A glutamate on an acidic stretch of helix sits at the heart of this binding site, touched by two loops of a nanobody at once. It belongs to our target, the phosphagen kinase C-terminal domain of protein-arginine kinase from Exiguobacterium sp.

Target sequence: LVVSTRIRLARNVKDTVFSPVLSKEGERQLCDRLEGRLRGLKGFEYLHMRDYDEVTRQALMEKHLISPAVAANEESAVFLSEDETISVLINEEDHLRIQTLLPGYQVKEAFELANQVDALCAESLSYAFDEQLGYLTTCPSNIGTGLRASVMLHLPGLTLTGRISPILRELRKLGYTIRGRYGEGSDAAGRLFQLSNQRTLGSHESQLLADFMEVTEQVIQAERHA

Starting nanobody: EVQLVESGGGVVQPGGSLRLSCAASGFTSGFGLMYWYRQAAGIERELIARINKDDDTYYVDSVKGRFTISRDNSENTMYLQMNSLRAEDTGLYYCAKLGLDSSGYLRTIWGQGTLVTVSS

Predicted complex (target, then binder):
């Protein structure tokens, strides 16, 4: 029922303009600076998007190793682990987005892995952080932990009974979303949906993850009831 | 069918205390993730506190340090202890839980609310 788990941590470098405000030359300079500062990430390959053609960038995006925004921006980059479970995106909406992708339902494991990578990055970088607000991000909805947890769910029963839209409305009220695999208005092939948290401010990472897992379990129960 | 019934509201002076209860009926297992919301006149309902199955709690800044959420799984009851009450705490207090309704739809199940009035 749960196909995969993704954890994403959004981080920005202290005293540096957010990526969407940078010029193309500014983005290139940030990519080069972060490559140099993060050379110590053993077992990672650095891929600067300008060095790859559209077909290669599309393939990476379809494997969920980079985002559509990174695939479309020549002056963005990724540090990619050898087993492809970890991607550190550079010049996404934030300077860094550390993401982990594991098969099945592995929320805590994916977070522990992301947290280890985050700690390694923090050895070489000073993150934009406020004692009261937490990690500062381009979009205010990510301020705080910077944590997004997502699971990919196979929901054939809820799909066939037309119950996805009501569930989406209820979950939005509680700080969660469900989306089809290919975004807005699309029914994903194979009845696949991504459930994610939206609320990041004012909570511990452990609380966010435990709450997220309970909501996930309620959606699973609804699917089994359908 | 899960039903939620709030109680414990009333009129209290500023600085006073109240303890709200939220009793679940038609439900035989522990609570899991549950919420307290409040609604002041002319304003949308706002989340004020939540508690999960592991007893992890969250409070919005305006109530942190003054309100305490807790539960008694043997009585299927959640509580909100409200101390140091202020006039701005006046409103209708609701408990809520995500669950399946009688038709099998996943919905937020709300109680009817209990009124708290803080006035001198």
């Amino acid at each position: 029922l749960v196909v995969s788990t993704r954890i994403r941590l959004a981080r920005n470098v202290k005293d540096t303009v957010f990526s969407p405000v940078l010029s193309k030359e500014g983005e290139r300079q940030l990519c080069d600076r972060l490559e140099g500062r993060l050379r110590g990430l053993k077992g990672f390959e650095y891929l600067h998007m300008r060095d790859y053609d559209e077909v290669t960038r599309q393939a990476l995006m379809e494997k969920h190793l980079i985002s559509p925004a990174v695939a479309a921006n020549e002056e963005s980059a990724v540090f990619l682990s050898e087993d492809e479970t970890i991607s550190v995106l550079i010049n996404e909406e934030d300077h860094l987005r550390i993401q982990t992708l594991l098969p099945g339902y592995q929320v805590k494991e994916a977070f522990e892995l992301a947290n280890q990578v985050d700690a390694l990055c923090a050895e070489s970088l000073s993150y934009a952080f406020d004692e009261q607000l937490g990690y500062l991000t381009t979009c205010p909805s990510n301020i705080g932990t910077g944590l997004r947890a997502s699971v990919m769910l196979h929901l054939p029963g809820l799909t066939l009974t037309g119950r996805i839209s009501p569930i989406l409305r209820e979950l939005r009220k509680l700080g969660y979303t469900i989306r089809g695999r290919y975004g807005e208005g699309s029914d994903a092939a194979g009845r696949l949906f991504q459930l994610s948290n939206q609320r990041t401010l004012g909570s511990h990472e452990s609380q966010l993850l435990a709450d997220f897992m309970e909501v996930t379990e309620q959606v699973i129960q609804a699917e089994r009831h359908a | 069918e899960v039903q939620l019934v709030e109680s414990g509201g009333g009129v209290v002076q500023p600085g006073g205390s109240l303890r709200l209860s939220c009793a679940a009926s038609g439900f035989t297992s522990g609570f899991g993730l549950m919420y307290w919301y409040r609604q002041a006149a002319g304003i949308e309902r706002e989340l004020i506190a939540r508690i999960n199955k592991d007893d992890d709690t969250y409070y919005v800044d305006s109530v942190k340090g003054r309100f305490t959420i807790s539960r008694d799984n043997s009585e299927n009851t959640m509580y909100l202890q409200m101390n140091s009450l202020r006039a701005e705490d006046t409103g209708l207090y609701y408990c809520a839980k995500l669950g399946l309704d009688s038709s099998g739809y996943l919905r937020t199940i709300w109680g009817q609310g209990t009124l708290v009035t803080v006035s001198s």

With each chain numbered sequentially, that glutamate is target E214. The binder's CDR1 and CDR2 loops meet it and neighbouring D211, while CDR3 covers a more hydrophobic patch that includes target I167, L174 and V219. All structures and binding effects here are computed, not measured.

Could the binder edit K53->N weaken the interaction with the target?

Result: Yes, weaker binding is predicted. In CDR2, K53 lies against target E214, hydrogen-bonds to it through the backbone and forms a salt bridge with E217. Short, neutral asparagine probably lacks the reach, though this design's pose is too uncertain to tell.

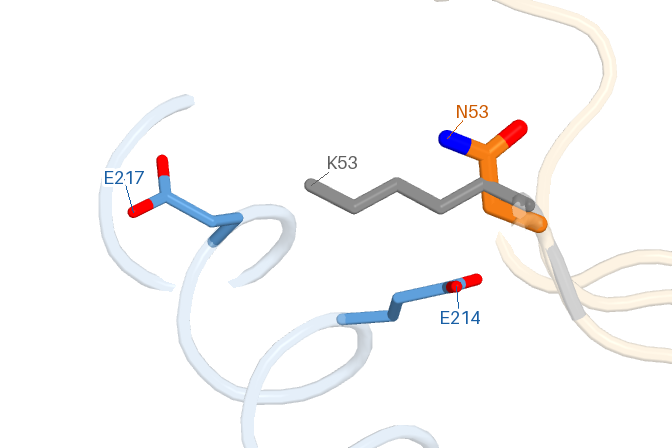
K53->N beside target E214 and E217, with the old side chain gray, the new one orange and target residues blue. Here and below, any dashes link polar atoms that lie close in one sampled model; the text follows the consensus of the predictions, so the two can differ.

What would you expect from applying R50->K + L106->F + R107->E to the starting binder?

Result: Expect roughly unchanged binding, so the edits are left behind. Binder R50 bonds with target S203 and D211, L106 nestles among I167, Q218, V219 and A222, and binder R107 grazes target E170. With no reliable new pose, the tie is weak evidence that any of them is replaceable.

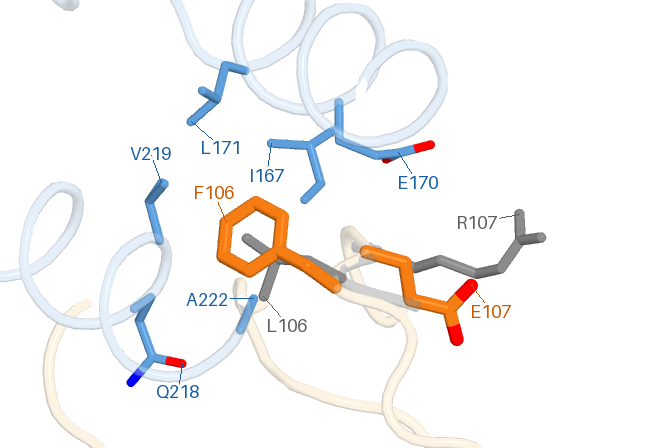
L106->F + R107->E with target I167, E170, L171, Q218, V219 and A222.

Should G99->A go into the affinity-maturation round?

Result: No; it seems to undermine predicted binding. G99 in CDR3 only brushes target Q218. An added methyl group might restrict the loop, but the new placement is unclear and the contacts do not explain the loss.

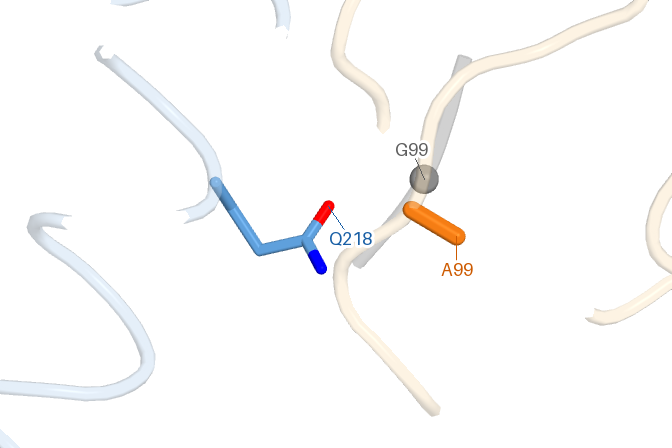
G99->A next to target Q218.

Would you keep the T108->H design or drop it?

Result: Drop it; modelled binding suffers. T108 in CDR3 hydrogen-bonds to target E170 through both backbone and side chain. A histidine ring may fit poorly where the small hydroxyl sits, although no dependable pose confirms this.

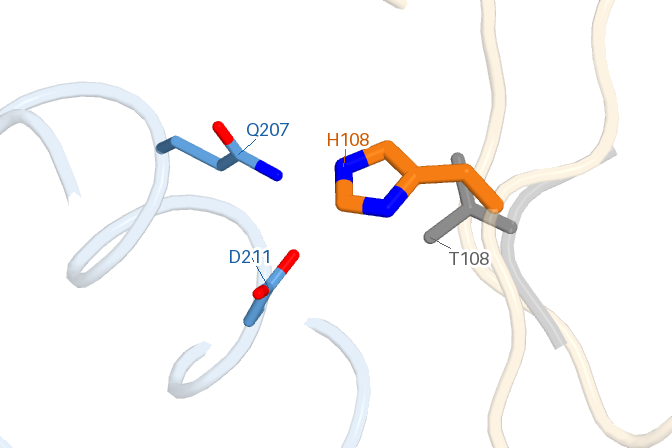
T108->H, with the old binder laid onto the new pose and target Q207 and D211 drawn.

Could L33->N + N52->K + K53->Y loosen the binder's hold?

Result: Yes, the prediction is a weaker hold. Binder L33 rests on target D211 and E214, binder N52 hydrogen-bonds to D211, and binder K53 pairs with E217. Much of the surface facing the acidic helix changes at once, and the pose becomes doubtful, so no single edit takes the blame.

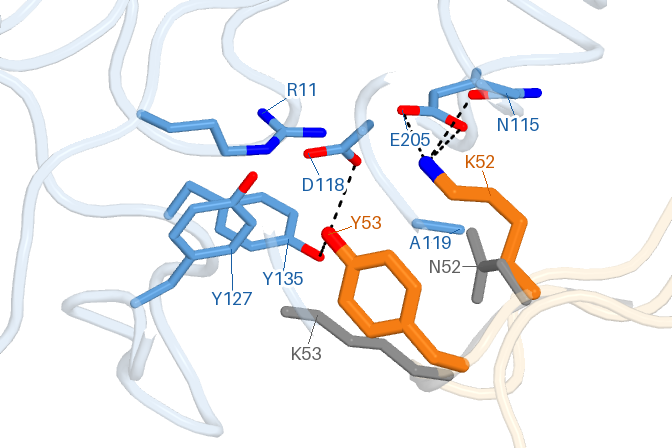
N52->K + K53->Y, with the old binder laid onto the new pose near target residues including R11, D118, Y127 and E205.

What would you expect from F31->Y?

Result: Expect weaker binding, likely. F31 in CDR1 makes no lasting contact with the target, and the tyrosine design cannot be placed with confidence. The contacts leave the cost of this extra hydroxyl unexplained.

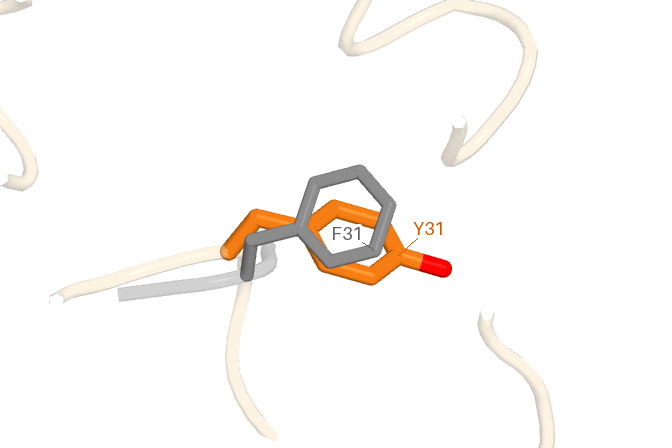
F31->Y, with no target residue close enough to draw.

Does G32->N + K53->R belong in the maturation round?

Result: No; computed binding falls. Binder G32 skims target E214, which binder K53 also contacts. Arginine preserves the positive charge, so crowding from replacing glycine is one possibility, but the edits come together and their pose is unresolved.

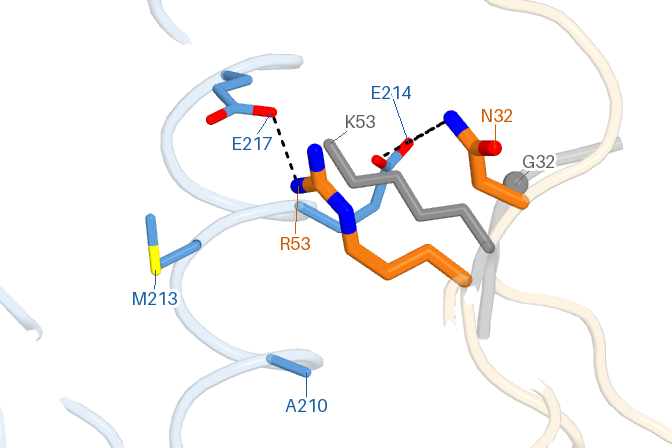
G32->N + K53->R with target A210, M213, E214 and E217.

Would you keep D56->M or drop it?

Result: Keep it; predicted binding improves, making this the best design so far. D56 in CDR2 leans on target Q207. Methionine lies across both S206 and Q207 and gains a backbone hydrogen bond to Q207, suggesting that a longer, uncharged chain suits this end of the helix. Binder K53 loses its salt bridge to target E217, so that pairing appears dispensable here.

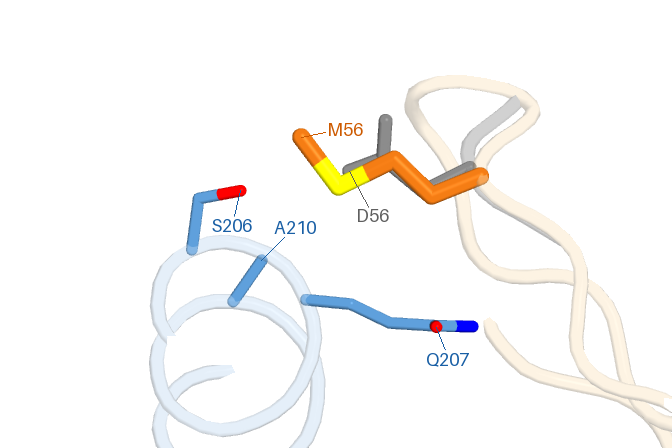
D56->M with target S206, Q207 and A210.

Could K53->F + M56->L weaken this new design's interaction?

Result: Yes, it is predicted to be far weaker. Phenylalanine puts a nonpolar ring where lysine meets target E214, and branched leucine may not follow S206 and Q207 as flexible methionine does. Either could hurt, and no trustworthy pose emerges.

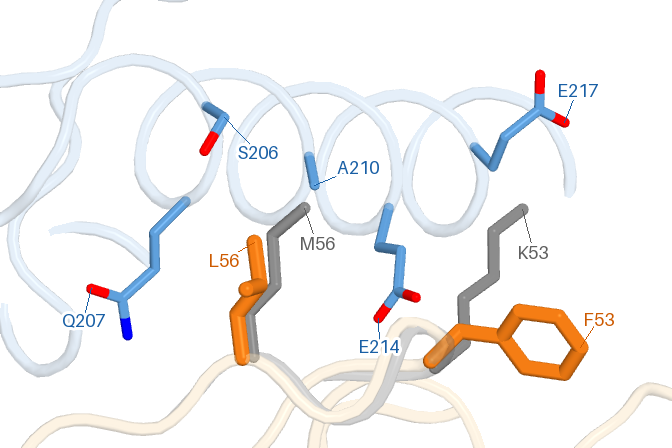
K53->F + M56->L with target S206, Q207, A210, E214 and E217.

What would you expect if G30->E + K53->R + G99->A were applied to the best design so far?

Result: Expect about the same binding, so none is carried forward. Binder R53 restores the salt bridge to target E217, E30 makes no steady contact, and A99 grazes target Q218 as glycine does. Elsewhere, binder L98 trades packing for a backbone hydrogen bond at Q218, L100 gains target Q221, and L106 loses target A222. Gains and losses may cancel.

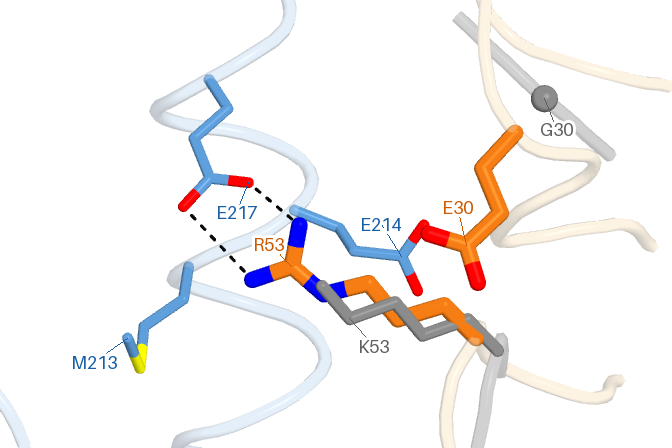
G30->E + K53->R with target M213, E214 and E217.

Should S29->Y + T108->L go into the maturation round?

Result: Yes; predicted binding rises greatly, and this becomes the best design so far. Binder L108 gives up threonine's side-chain hydrogen bond to target E170, keeps the backbone one and settles against target L174. In CDR1, Y29 only brushes target E217 and Q218, where serine brushes Q218 and Q221. The new hydrophobic contact between leucines is a plausible cause, though neither edit is tried alone.

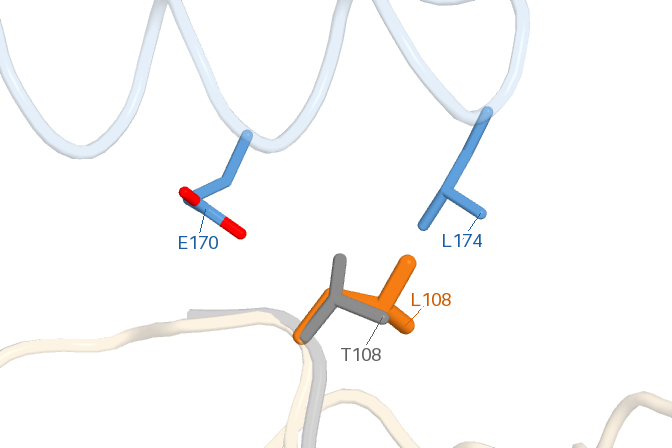
T108->L with target E170 and L174.

Would you keep K53->H + T57->M or drop it?

Result: Drop it; computed binding declines. Binder H53 retains the backbone hydrogen bond to target E214 but loses lysine's packing, while M57 loses threonine's backbone bond to target Q207. Binder R107 also ends up near the like-charged target R169. New contacts from binder Y29 to target H225 and binder M56 to target A210 apparently fail to compensate.

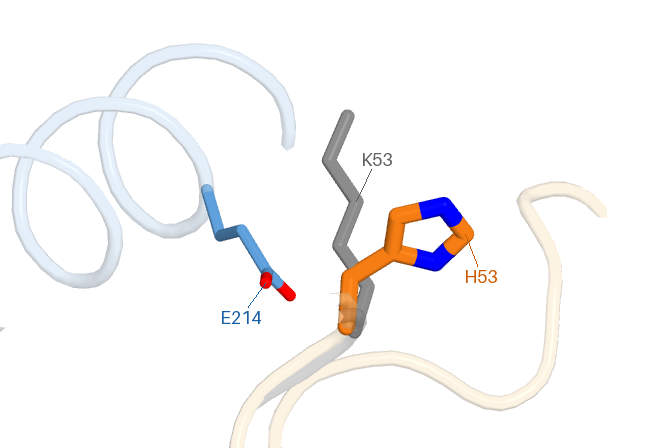
K53->H beside target E214.

Could K53->N + L108->Y weaken the interaction?

Result: Yes, a large loss is predicted, with no settled pose. Asparagine at binder position 53 is already unfavorable alone in the starting design. Tyrosine may add trouble by being too bulky for leucine's place beside target E170 and L174.

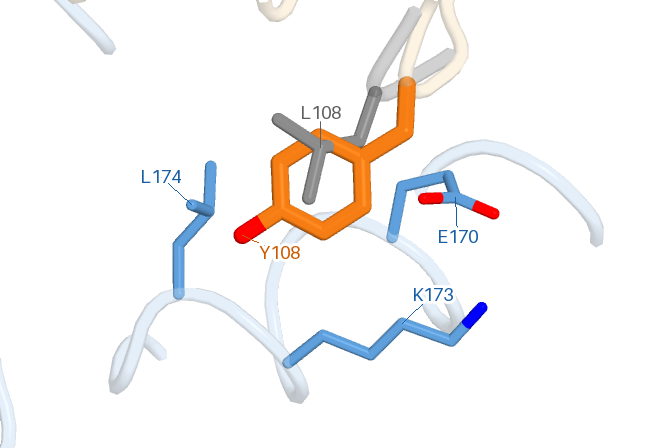
L108->Y with target E170, K173 and L174.

What would you expect from Y58->L?

Result: Expect weaker binding, probably. In the best design so far, Y58 of CDR2 rests on target L201 and hydrogen-bonds to its backbone. Leucine has no hydroxyl and touches target S203 instead. Binder L33, R50 and L98 also lose contacts with target D211, S203 and L171 respectively, suggesting that tyrosine steadies the wider interface.

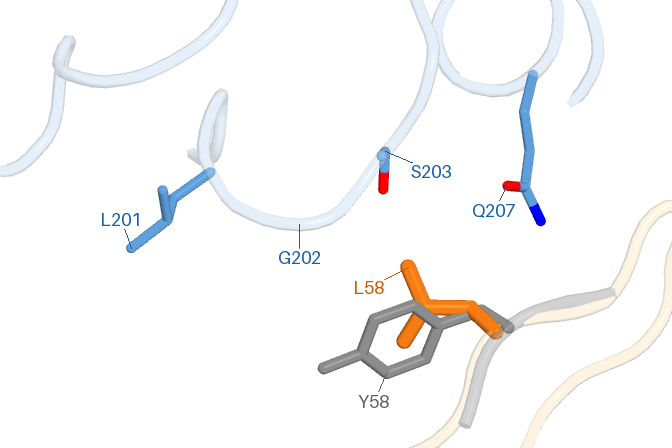
Y58->L with target L201, G202, S203 and Q207.

Is N52->F + G104->D one for the maturation round?

Result: No; modelled binding drops sharply. Phenylalanine's side chain cannot replace the hydrogen bond from binder N52 to target D211. Binder G104 bonds through its backbone to target R163, and aspartate, despite its complementary charge, might distort that part of CDR3. Both ideas are tentative because the new pose is unreliable.

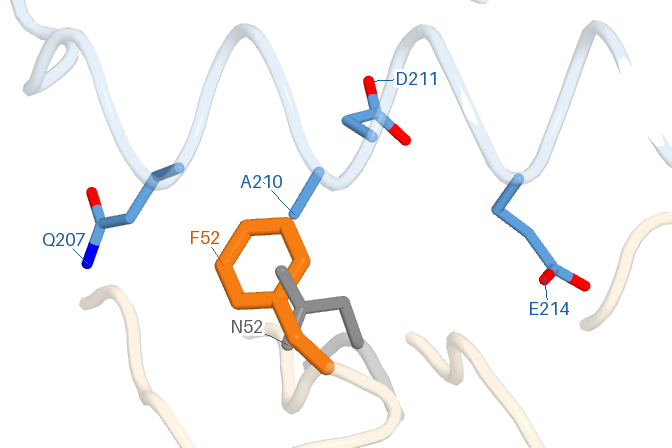
N52->F with target Q207, A210, D211 and E214.

Would you keep K53->R + T57->K + L108->I or drop it?

Result: Keep it; predicted binding improves slightly. Binder R53 holds target E214 and regains the E217 salt bridge. Binder I108 preserves the backbone bond to target E170 and spreads its packing from L174 to E170 and K173. Binder K57 loses the backbone bond to target Q207, which may offset part of the gain.

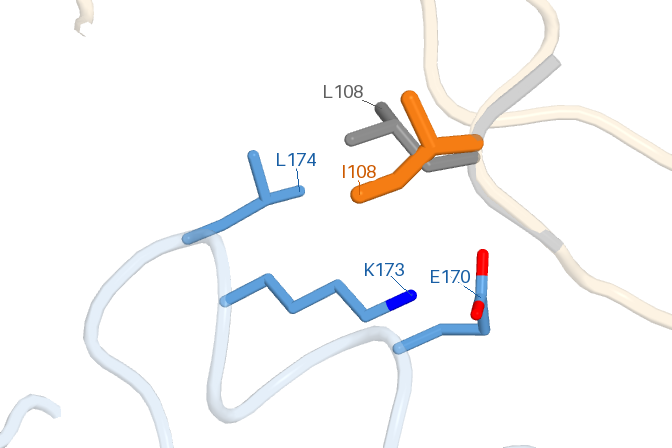
L108->I with target E170, K173 and L174.

This design is the best overall, carrying S29->Y + K53->R + D56->M + T57->K + T108->I. It is predicted to bind far better than the start, with a confidently modelled interface.

Final sequence: EVQLVESGGGVVQPGGSLRLSCAASGFTYGFGLMYWYRQAAGIERELIARINRDDMKYYVDSVKGRFTISRDNSENTMYLQMNSLRAEDTGLYYCAKLGLDSSGYLRIIWGQGTLVTVSS

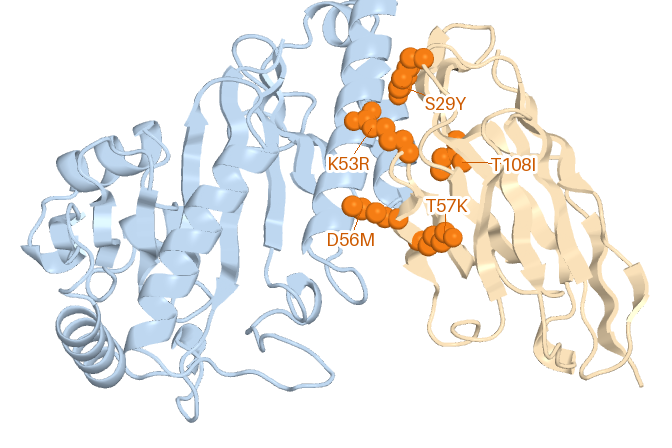
The final complex, with the target pale blue, the binder pale orange and side chains that differ from the start as orange spheres.

So what does this target want? Along its acidic helix, the predictions favor binder R50 and N52 as polar partners for target D211, binder L33 against D211 and E214, and a long, positive side chain at position 53 beside target E214 and E217. They favor flexible, uncharged methionine at 56 over target S206 and Q207, the only gain traced to a single edit, and tyrosine at 58 against the adjoining target loop.

On the hydrophobic patch, the favored designs keep binder L98 on target L171 and L174, L100 on target A222 and H225, and L106 on target I167 and V219. They place leucine or isoleucine at 108, reaching target L174 while the backbone holds E170. The predictions argue against asparagine at 53 and histidine at 108 and, less firmly because those edits come in groups, against rings at 52 or 53, tyrosine at 108 and replacing the glycines at 32 and 104.